# Substitutions in a nanobody against a bacterial NYN domain-containing protein

Target, a bacterial NYN domain-containing protein: MNPHYIIDGYNFIYDIPRFRKAMDTTLELSRELLVSFLRGYLSVHKVKITLVFDGDAKSINQPQFRSDVRMSVVYSKYPQKADDLIKQIIERQKNKKSLFLVSKDTELITFSKHHGANVIAPFQFFSLAESHAGQDMMDQKYNPTLSEAELTEWLKIFGEDKSDSDDQQ

Starting nanobody, numbered sequentially rather than by an antibody scheme: QVQLVETGGGLVQPGGSLKLSCAASGSSIDDYWMGWYRQAPGKQRELVATMLSEDNTQSEDSVKGRFTISRDNAKNTVYLQMNSLKPEDTAVYYCNAWDFLDDFKDYWGQGTQVTVSS

All structures, and all judgments of whether a change strengthens, weakens or preserves binding, are computed rather than measured.

## Trial 1: p.Asp30Glu + p.Gln58Trp

The binder is modified through p.Asp30Glu + p.Gln58Trp, and its predicted affinity rises. In CDR2, Gln58 rests against target Pro79, whereas Trp58 covers Tyr78 as well. In CDR1, the backbone hydrogen bond between Asp30 and target Arg92 gives way to a glancing contact. The broad indole ring plausibly suits the target's tyrosine and proline rings, although neither substitution is tested alone. Both are carried forward in the incumbent, the best design so far.

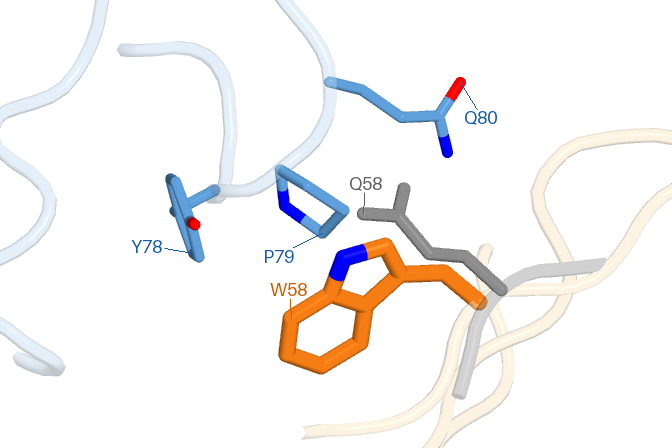
Binder p.Gln58Trp near target Tyr78 and Pro79, with the old side chain gray, the new one orange and target residues blue. Only one of the repeated predictions is pictured each time, with dashes for its possible hydrogen bonds; the text counts only contacts that most of the models share.

## Trial 2: p.Trp33Asn

For the binder carrying p.Trp33Asn, modelled association is favored over that of the incumbent. Trp33 in CDR1 lies against target Ser76, Lys77, Gln80, Leu85 and Gln88, and hydrogen-bonds to Gln88. Asn33 gives up that packing but hydrogen-bonds to both Gln80 and Gln88. A compact amide appears to match these glutamines better than a bulky ring does. The substitution is kept.

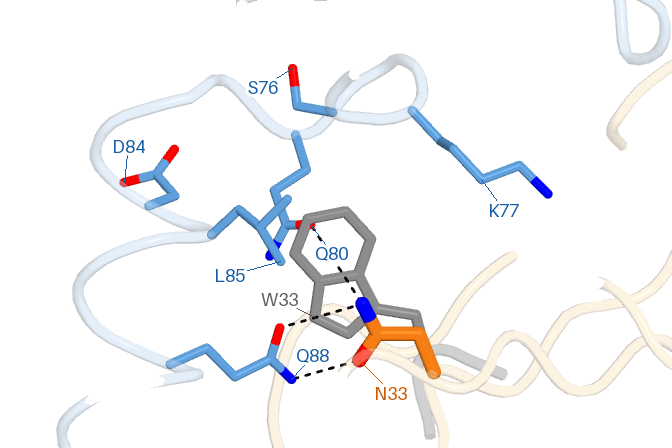
Binder p.Trp33Asn near target Lys77, Gln80, Leu85 and Gln88.

## Trial 3: p.Asp31Pro + p.Phe100His

With p.Asp31Pro + p.Phe100His, predicted binding goes down sharply. In the incumbent, Asp31 forms a salt bridge with target Arg92, and Phe100 in CDR3 leans on target Gln88 and Arg92. The variant cannot be placed reliably on the target, so the lost charge and more polar ring are only possible explanations. Neither substitution is kept.

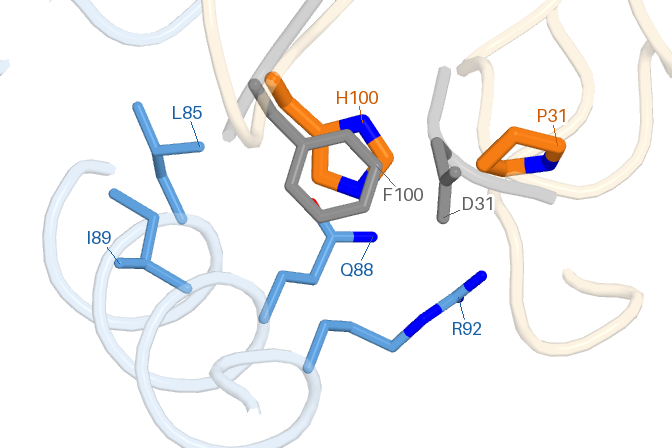
Binder p.Asp31Pro + p.Phe100His near target Gln88 and Arg92.

## Trial 4: p.Asp31Thr + p.Asn33Ala

With p.Asp31Thr + p.Asn33Ala, computed binding weakens greatly. Neither new residue holds a steady contact, so the salt bridge to target Arg92 and the hydrogen bonds to Gln80 and Gln88 disappear together. New contacts from binder Glu30 and Leu52 apparently cannot compensate. The incumbent stands.

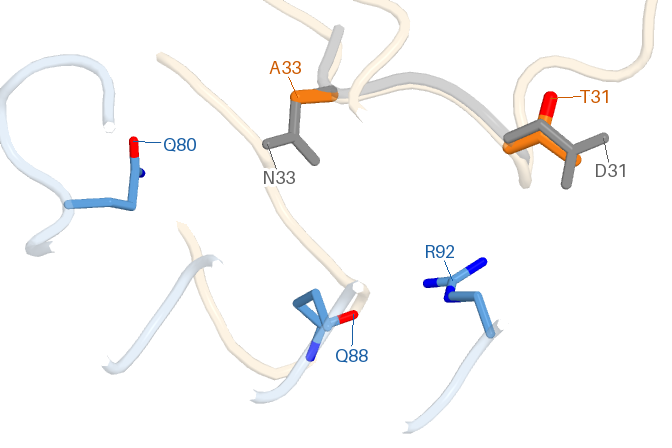
Binder p.Asp31Thr + p.Asn33Ala near target Gln80, Gln88 and Arg92.

## Trial 5: p.Trp58Met + p.Phe100Glu

Should p.Trp58Met + p.Phe100Glu be made, recognition of the target is expected to deteriorate severely. The pair removes the rings that cover target Tyr78 and Pro79 on one side and Gln88 and Arg92 on the other. Lost aromatic packing may be responsible, but no dependable bound arrangement emerges to show it. Both are discarded.

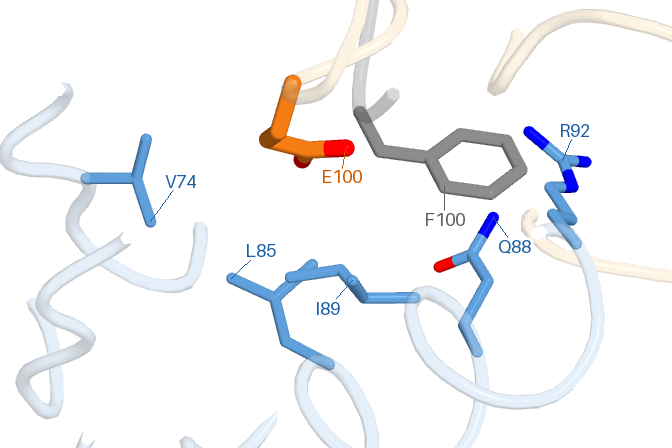
Binder p.Phe100Glu near target Leu85, Gln88, Ile89 and Arg92.

## Trial 6: p.Phe100Met + p.Asp106Thr

The binder is altered through p.Phe100Met + p.Asp106Thr, and its predicted affinity falls steeply. Met100 still meets target Gln88 and Arg92 and adds Leu85. Thr106 in CDR3, however, offers target Lys77 a hydrogen bond in place of a salt bridge, and binder Asp31 loses its salt bridge to Arg92. Retained packing seems not to make up for lost charge pairing. The pair is dropped.

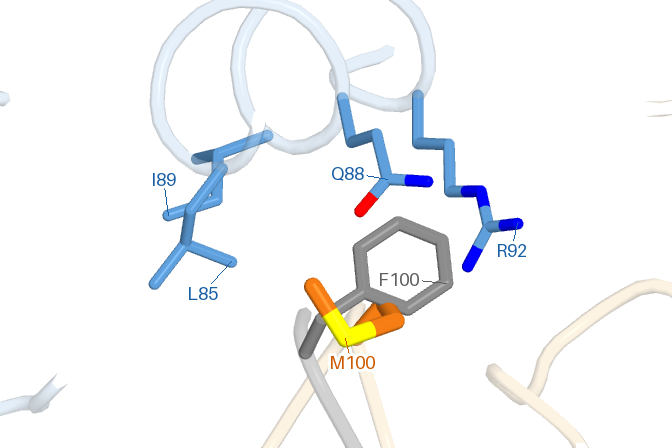
Binder p.Phe100Met near target Leu85, Gln88 and Arg92.

## Trial 7: p.Trp98Asp + p.Leu101Gly

For the binder carrying p.Trp98Asp + p.Leu101Gly, modelled association is strongly disfavored. In the incumbent's CDR3, Trp98 sits against target Val74, Lys77 and Leu85, and Leu101 against Arg92. A carboxylate probably suits that largely nonpolar patch poorly, and glycine has no side chain to pack, but the variant's placement is too uncertain to confirm either idea. The incumbent is unchanged.

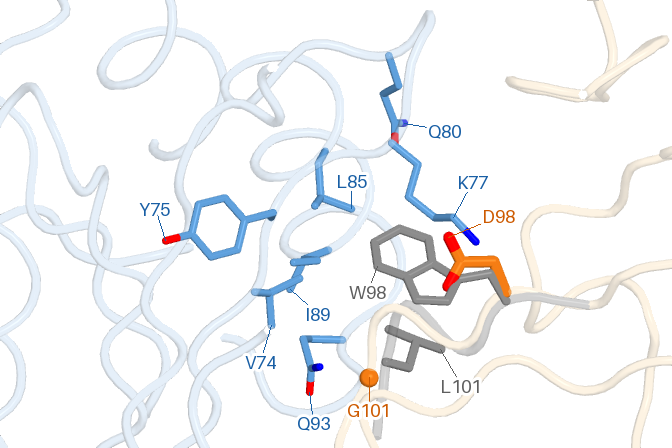
Binder p.Trp98Asp + p.Leu101Gly, laid onto the earlier design's pose, near target Val74, Lys77, Leu85 and Ile89.

## Trial 8: p.Leu52Tyr + p.Asp102Tyr

After p.Leu52Tyr + p.Asp102Tyr, predicted binding goes up. Leu52 in CDR2 contacts target Pro79, whereas Tyr52 lies against Gln80 and makes a backbone hydrogen bond with Gln88. Binder Glu30 also gains a backbone hydrogen bond to target Arg92. Asp102 only grazes target Ser72, and Tyr102 has no steady partner. The contacts point toward Tyr52, which can both pack and hydrogen-bond, but its effect is not isolated. Both substitutions join the incumbent.

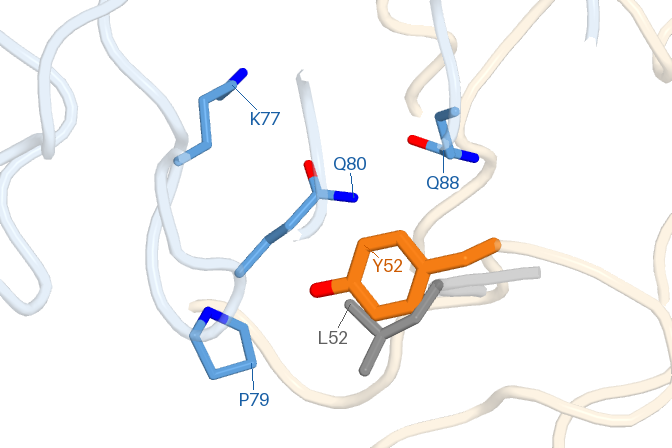
Binder p.Leu52Tyr near target Pro79, Gln80 and Gln88.

## Trial 9: p.Phe104Ser + p.Asp106Asn

With p.Phe104Ser + p.Asp106Asn, computed binding weakens. Phe104 in CDR3 covers the target's strand residues Thr50, Ser72 and Val74, while Ser104 merely brushes Val73 and Val74. Asn106 reduces the salt bridge with target Lys77 to a hydrogen bond. Either loss could outweigh the extra packing that binder Phe100 and Leu101 find at target Ile89. Neither substitution is retained.

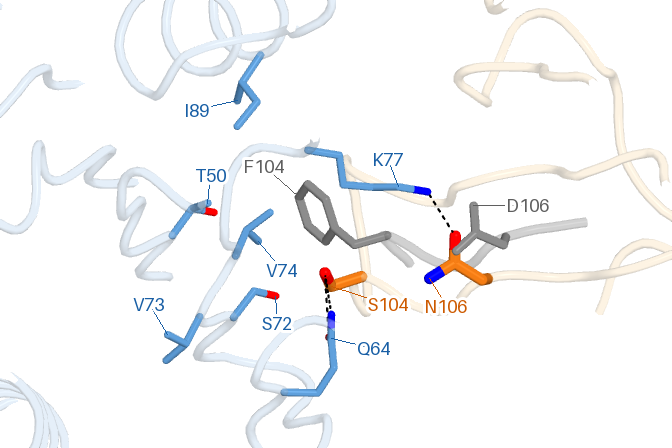
Binder p.Phe104Ser + p.Asp106Asn near target Thr50, Ser72, Val74 and Lys77.

## Trial 10: p.Thr50Met + p.Phe104Leu

Should p.Thr50Met + p.Phe104Leu be made, recognition is expected to continue about unaltered. The binder's Thr50 hardly reaches target Pro79, and Met50 makes no lasting contact. Leu104 keeps target Val74 and trades target Thr50 and Ser72 for Gln64 and Phe65, suggesting that another sizeable hydrophobic residue can serve here. The incumbent stays.

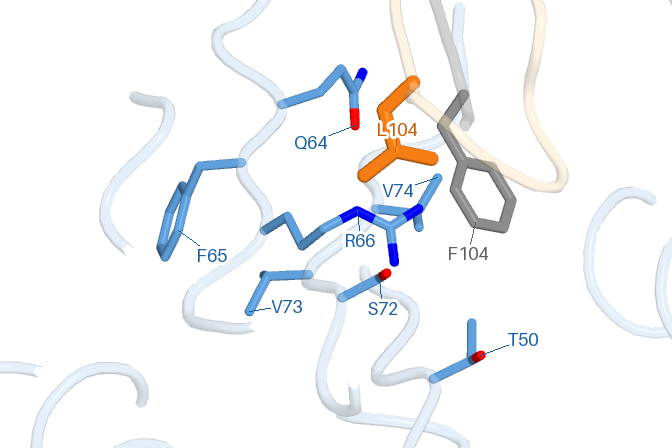
Binder p.Phe104Leu near target Thr50, Gln64, Phe65, Ser72 and Val74.

## Trial 11: p.Asp31Glu + p.Asn96Arg

The binder is changed through p.Asp31Glu + p.Asn96Arg, and its predicted affinity drops sharply. Glu31 keeps the charge that pairs with target Arg92, on a longer side chain. Asn96 in CDR3 lightly touches target Lys77, so arginine could bring crowding and repulsion. No trustworthy complex is available to settle the cause, and the pair is set aside.

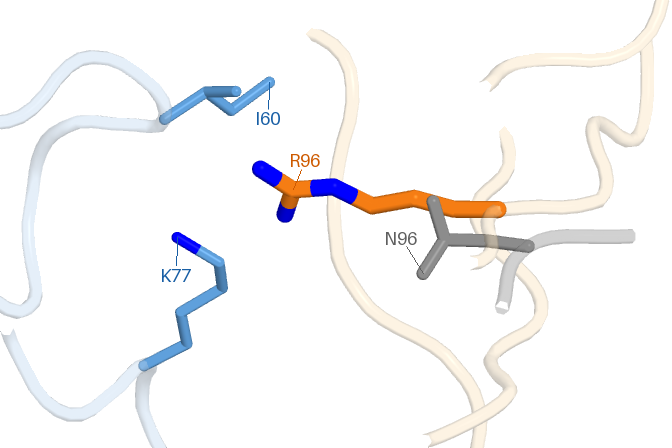
Binder p.Asn96Arg near target Ile60 and Lys77.

## Trial 12: p.Asp31Lys + p.Tyr52Arg

For the binder carrying p.Asp31Lys + p.Tyr52Arg, modelled association is disfavored relative to the incumbent. Lys31 cannot form the salt bridge and only skims target Arg92. Arg52 lies along target Gln80 and Gln88 but lacks the backbone hydrogen bond of Tyr52. Either missing polar contact could explain the decline, and neither substitution is kept.

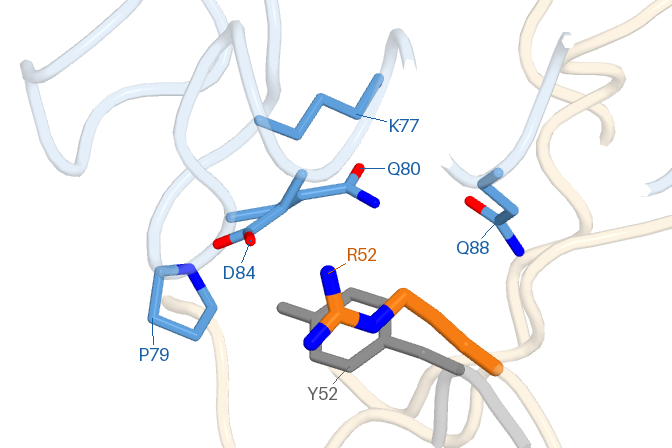
Binder p.Tyr52Arg near target Gln80, Asp84 and Gln88.

## Trial 13: p.Tyr52Asp

After p.Tyr52Asp, predicted binding goes down. The short Asp52 loses the packing against target Gln80 and the backbone hydrogen bond with Gln88. Binder Ser53 picks up a hydrogen bond to Gln88, but binder Glu54 comes close to the like-charged target Glu91. This single substitution suggests that tyrosine's reach and ring surface matter, and Tyr52 remains.

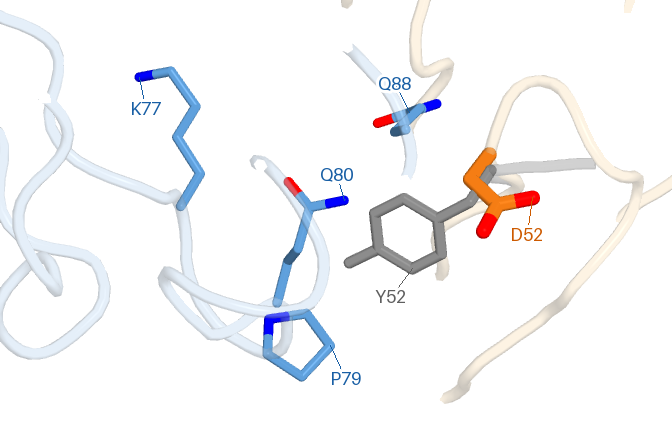
Binder p.Tyr52Asp near target Gln80 and Gln88.

## Trial 14: p.Asp31Glu + p.Asn33Gly

With p.Asp31Glu + p.Asn33Gly, computed binding weakens greatly. Glu31 fails to hold target Arg92 despite its charge, and Gly33 loses the hydrogen bonds to target Gln80 and Gln88. Binder Tyr52 also loses its backbone hydrogen bond with Gln88, hinting that these polar contacts support one another. The pair is discarded.

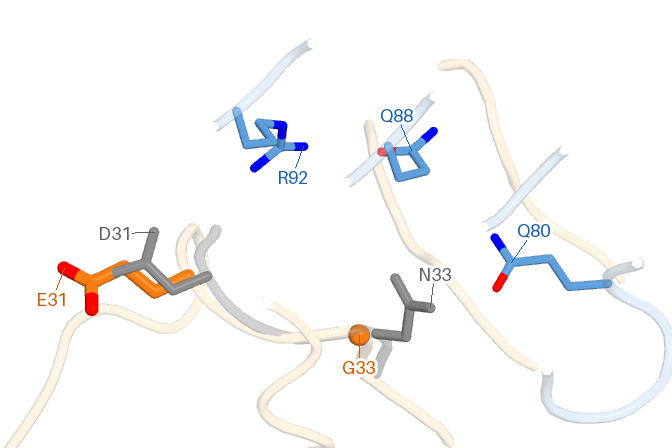
Binder p.Asp31Glu + p.Asn33Gly near target Gln80, Gln88 and Arg92.

## Trial 15: p.Asn33Thr + p.Trp98Phe

Should p.Asn33Thr + p.Trp98Phe be made, recognition is expected to deteriorate severely. Phe98 contacts target Val74, Lys77 and Leu85 as Trp98 does, while Thr33 loses the glutamine hydrogen bonds and scarcely reaches target Gln88. Position 33 is the likelier cause, although the smaller ring at 98 may contribute. The incumbent stands.

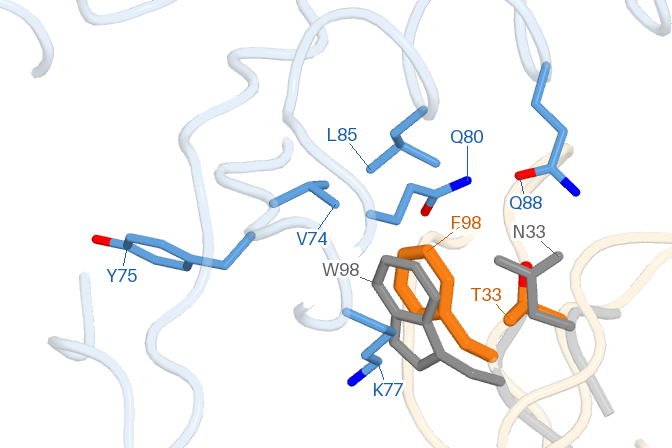
Binder p.Asn33Thr + p.Trp98Phe near target Val74, Lys77, Gln80, Leu85 and Gln88.

## Resulting design: p.Asp30Glu + p.Trp33Asn + p.Leu52Tyr + p.Gln58Trp + p.Asp102Tyr

The best design overall accumulates the substitutions of trials 1, 2 and 8. It is predicted to bind far better than the starting nanobody, and its interface is modelled with confidence.

Final nanobody: QVQLVETGGGLVQPGGSLKLSCAASGSSIEDYNMGWYRQAPGKQRELVATMYSEDNTWSEDSVKGRFTISRDNAKNTVYLQMNSLKPEDTAVYYCNAWDFLYDFKDYWGQGTQVTVSS

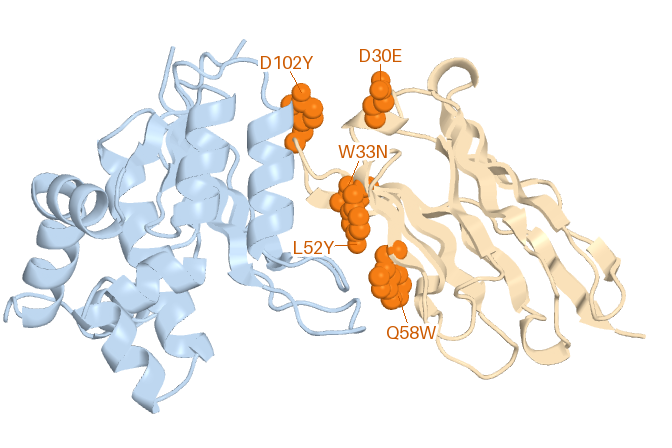
The whole final complex, with the target pale blue, the binder pale orange and side chains that differ from the start as orange spheres.

## What the predictions favor

The predictions favor a small amide at binder position 33, hydrogen-bonded to target Gln80 and Gln88, and tyrosine at 52 against the same glutamines. Single substitutions support asparagine over tryptophan at 33 and tyrosine over aspartate at 52. The remaining preferences are inferred from paired changes.

Aspartates at binder positions 31 and 106 complement target Arg92 and Lys77, respectively. Large nonpolar side chains supply the packing: Trp58 on target Tyr78 and Pro79, Trp98 on target Val74, Lys77 and Leu85, and Phe100 with Leu101 around target Arg92. Position 104 appears to accept phenylalanine or leucine against target Val74, while binder positions 50 and 102 contribute little direct contact.

The predictions argue against designs that replace the amide at 33 with alanine, glycine or threonine, remove the negative charge at 31 or 106, put polar or charged residues at 98, 100 or 104, or place arginine at 96 beside target Lys77.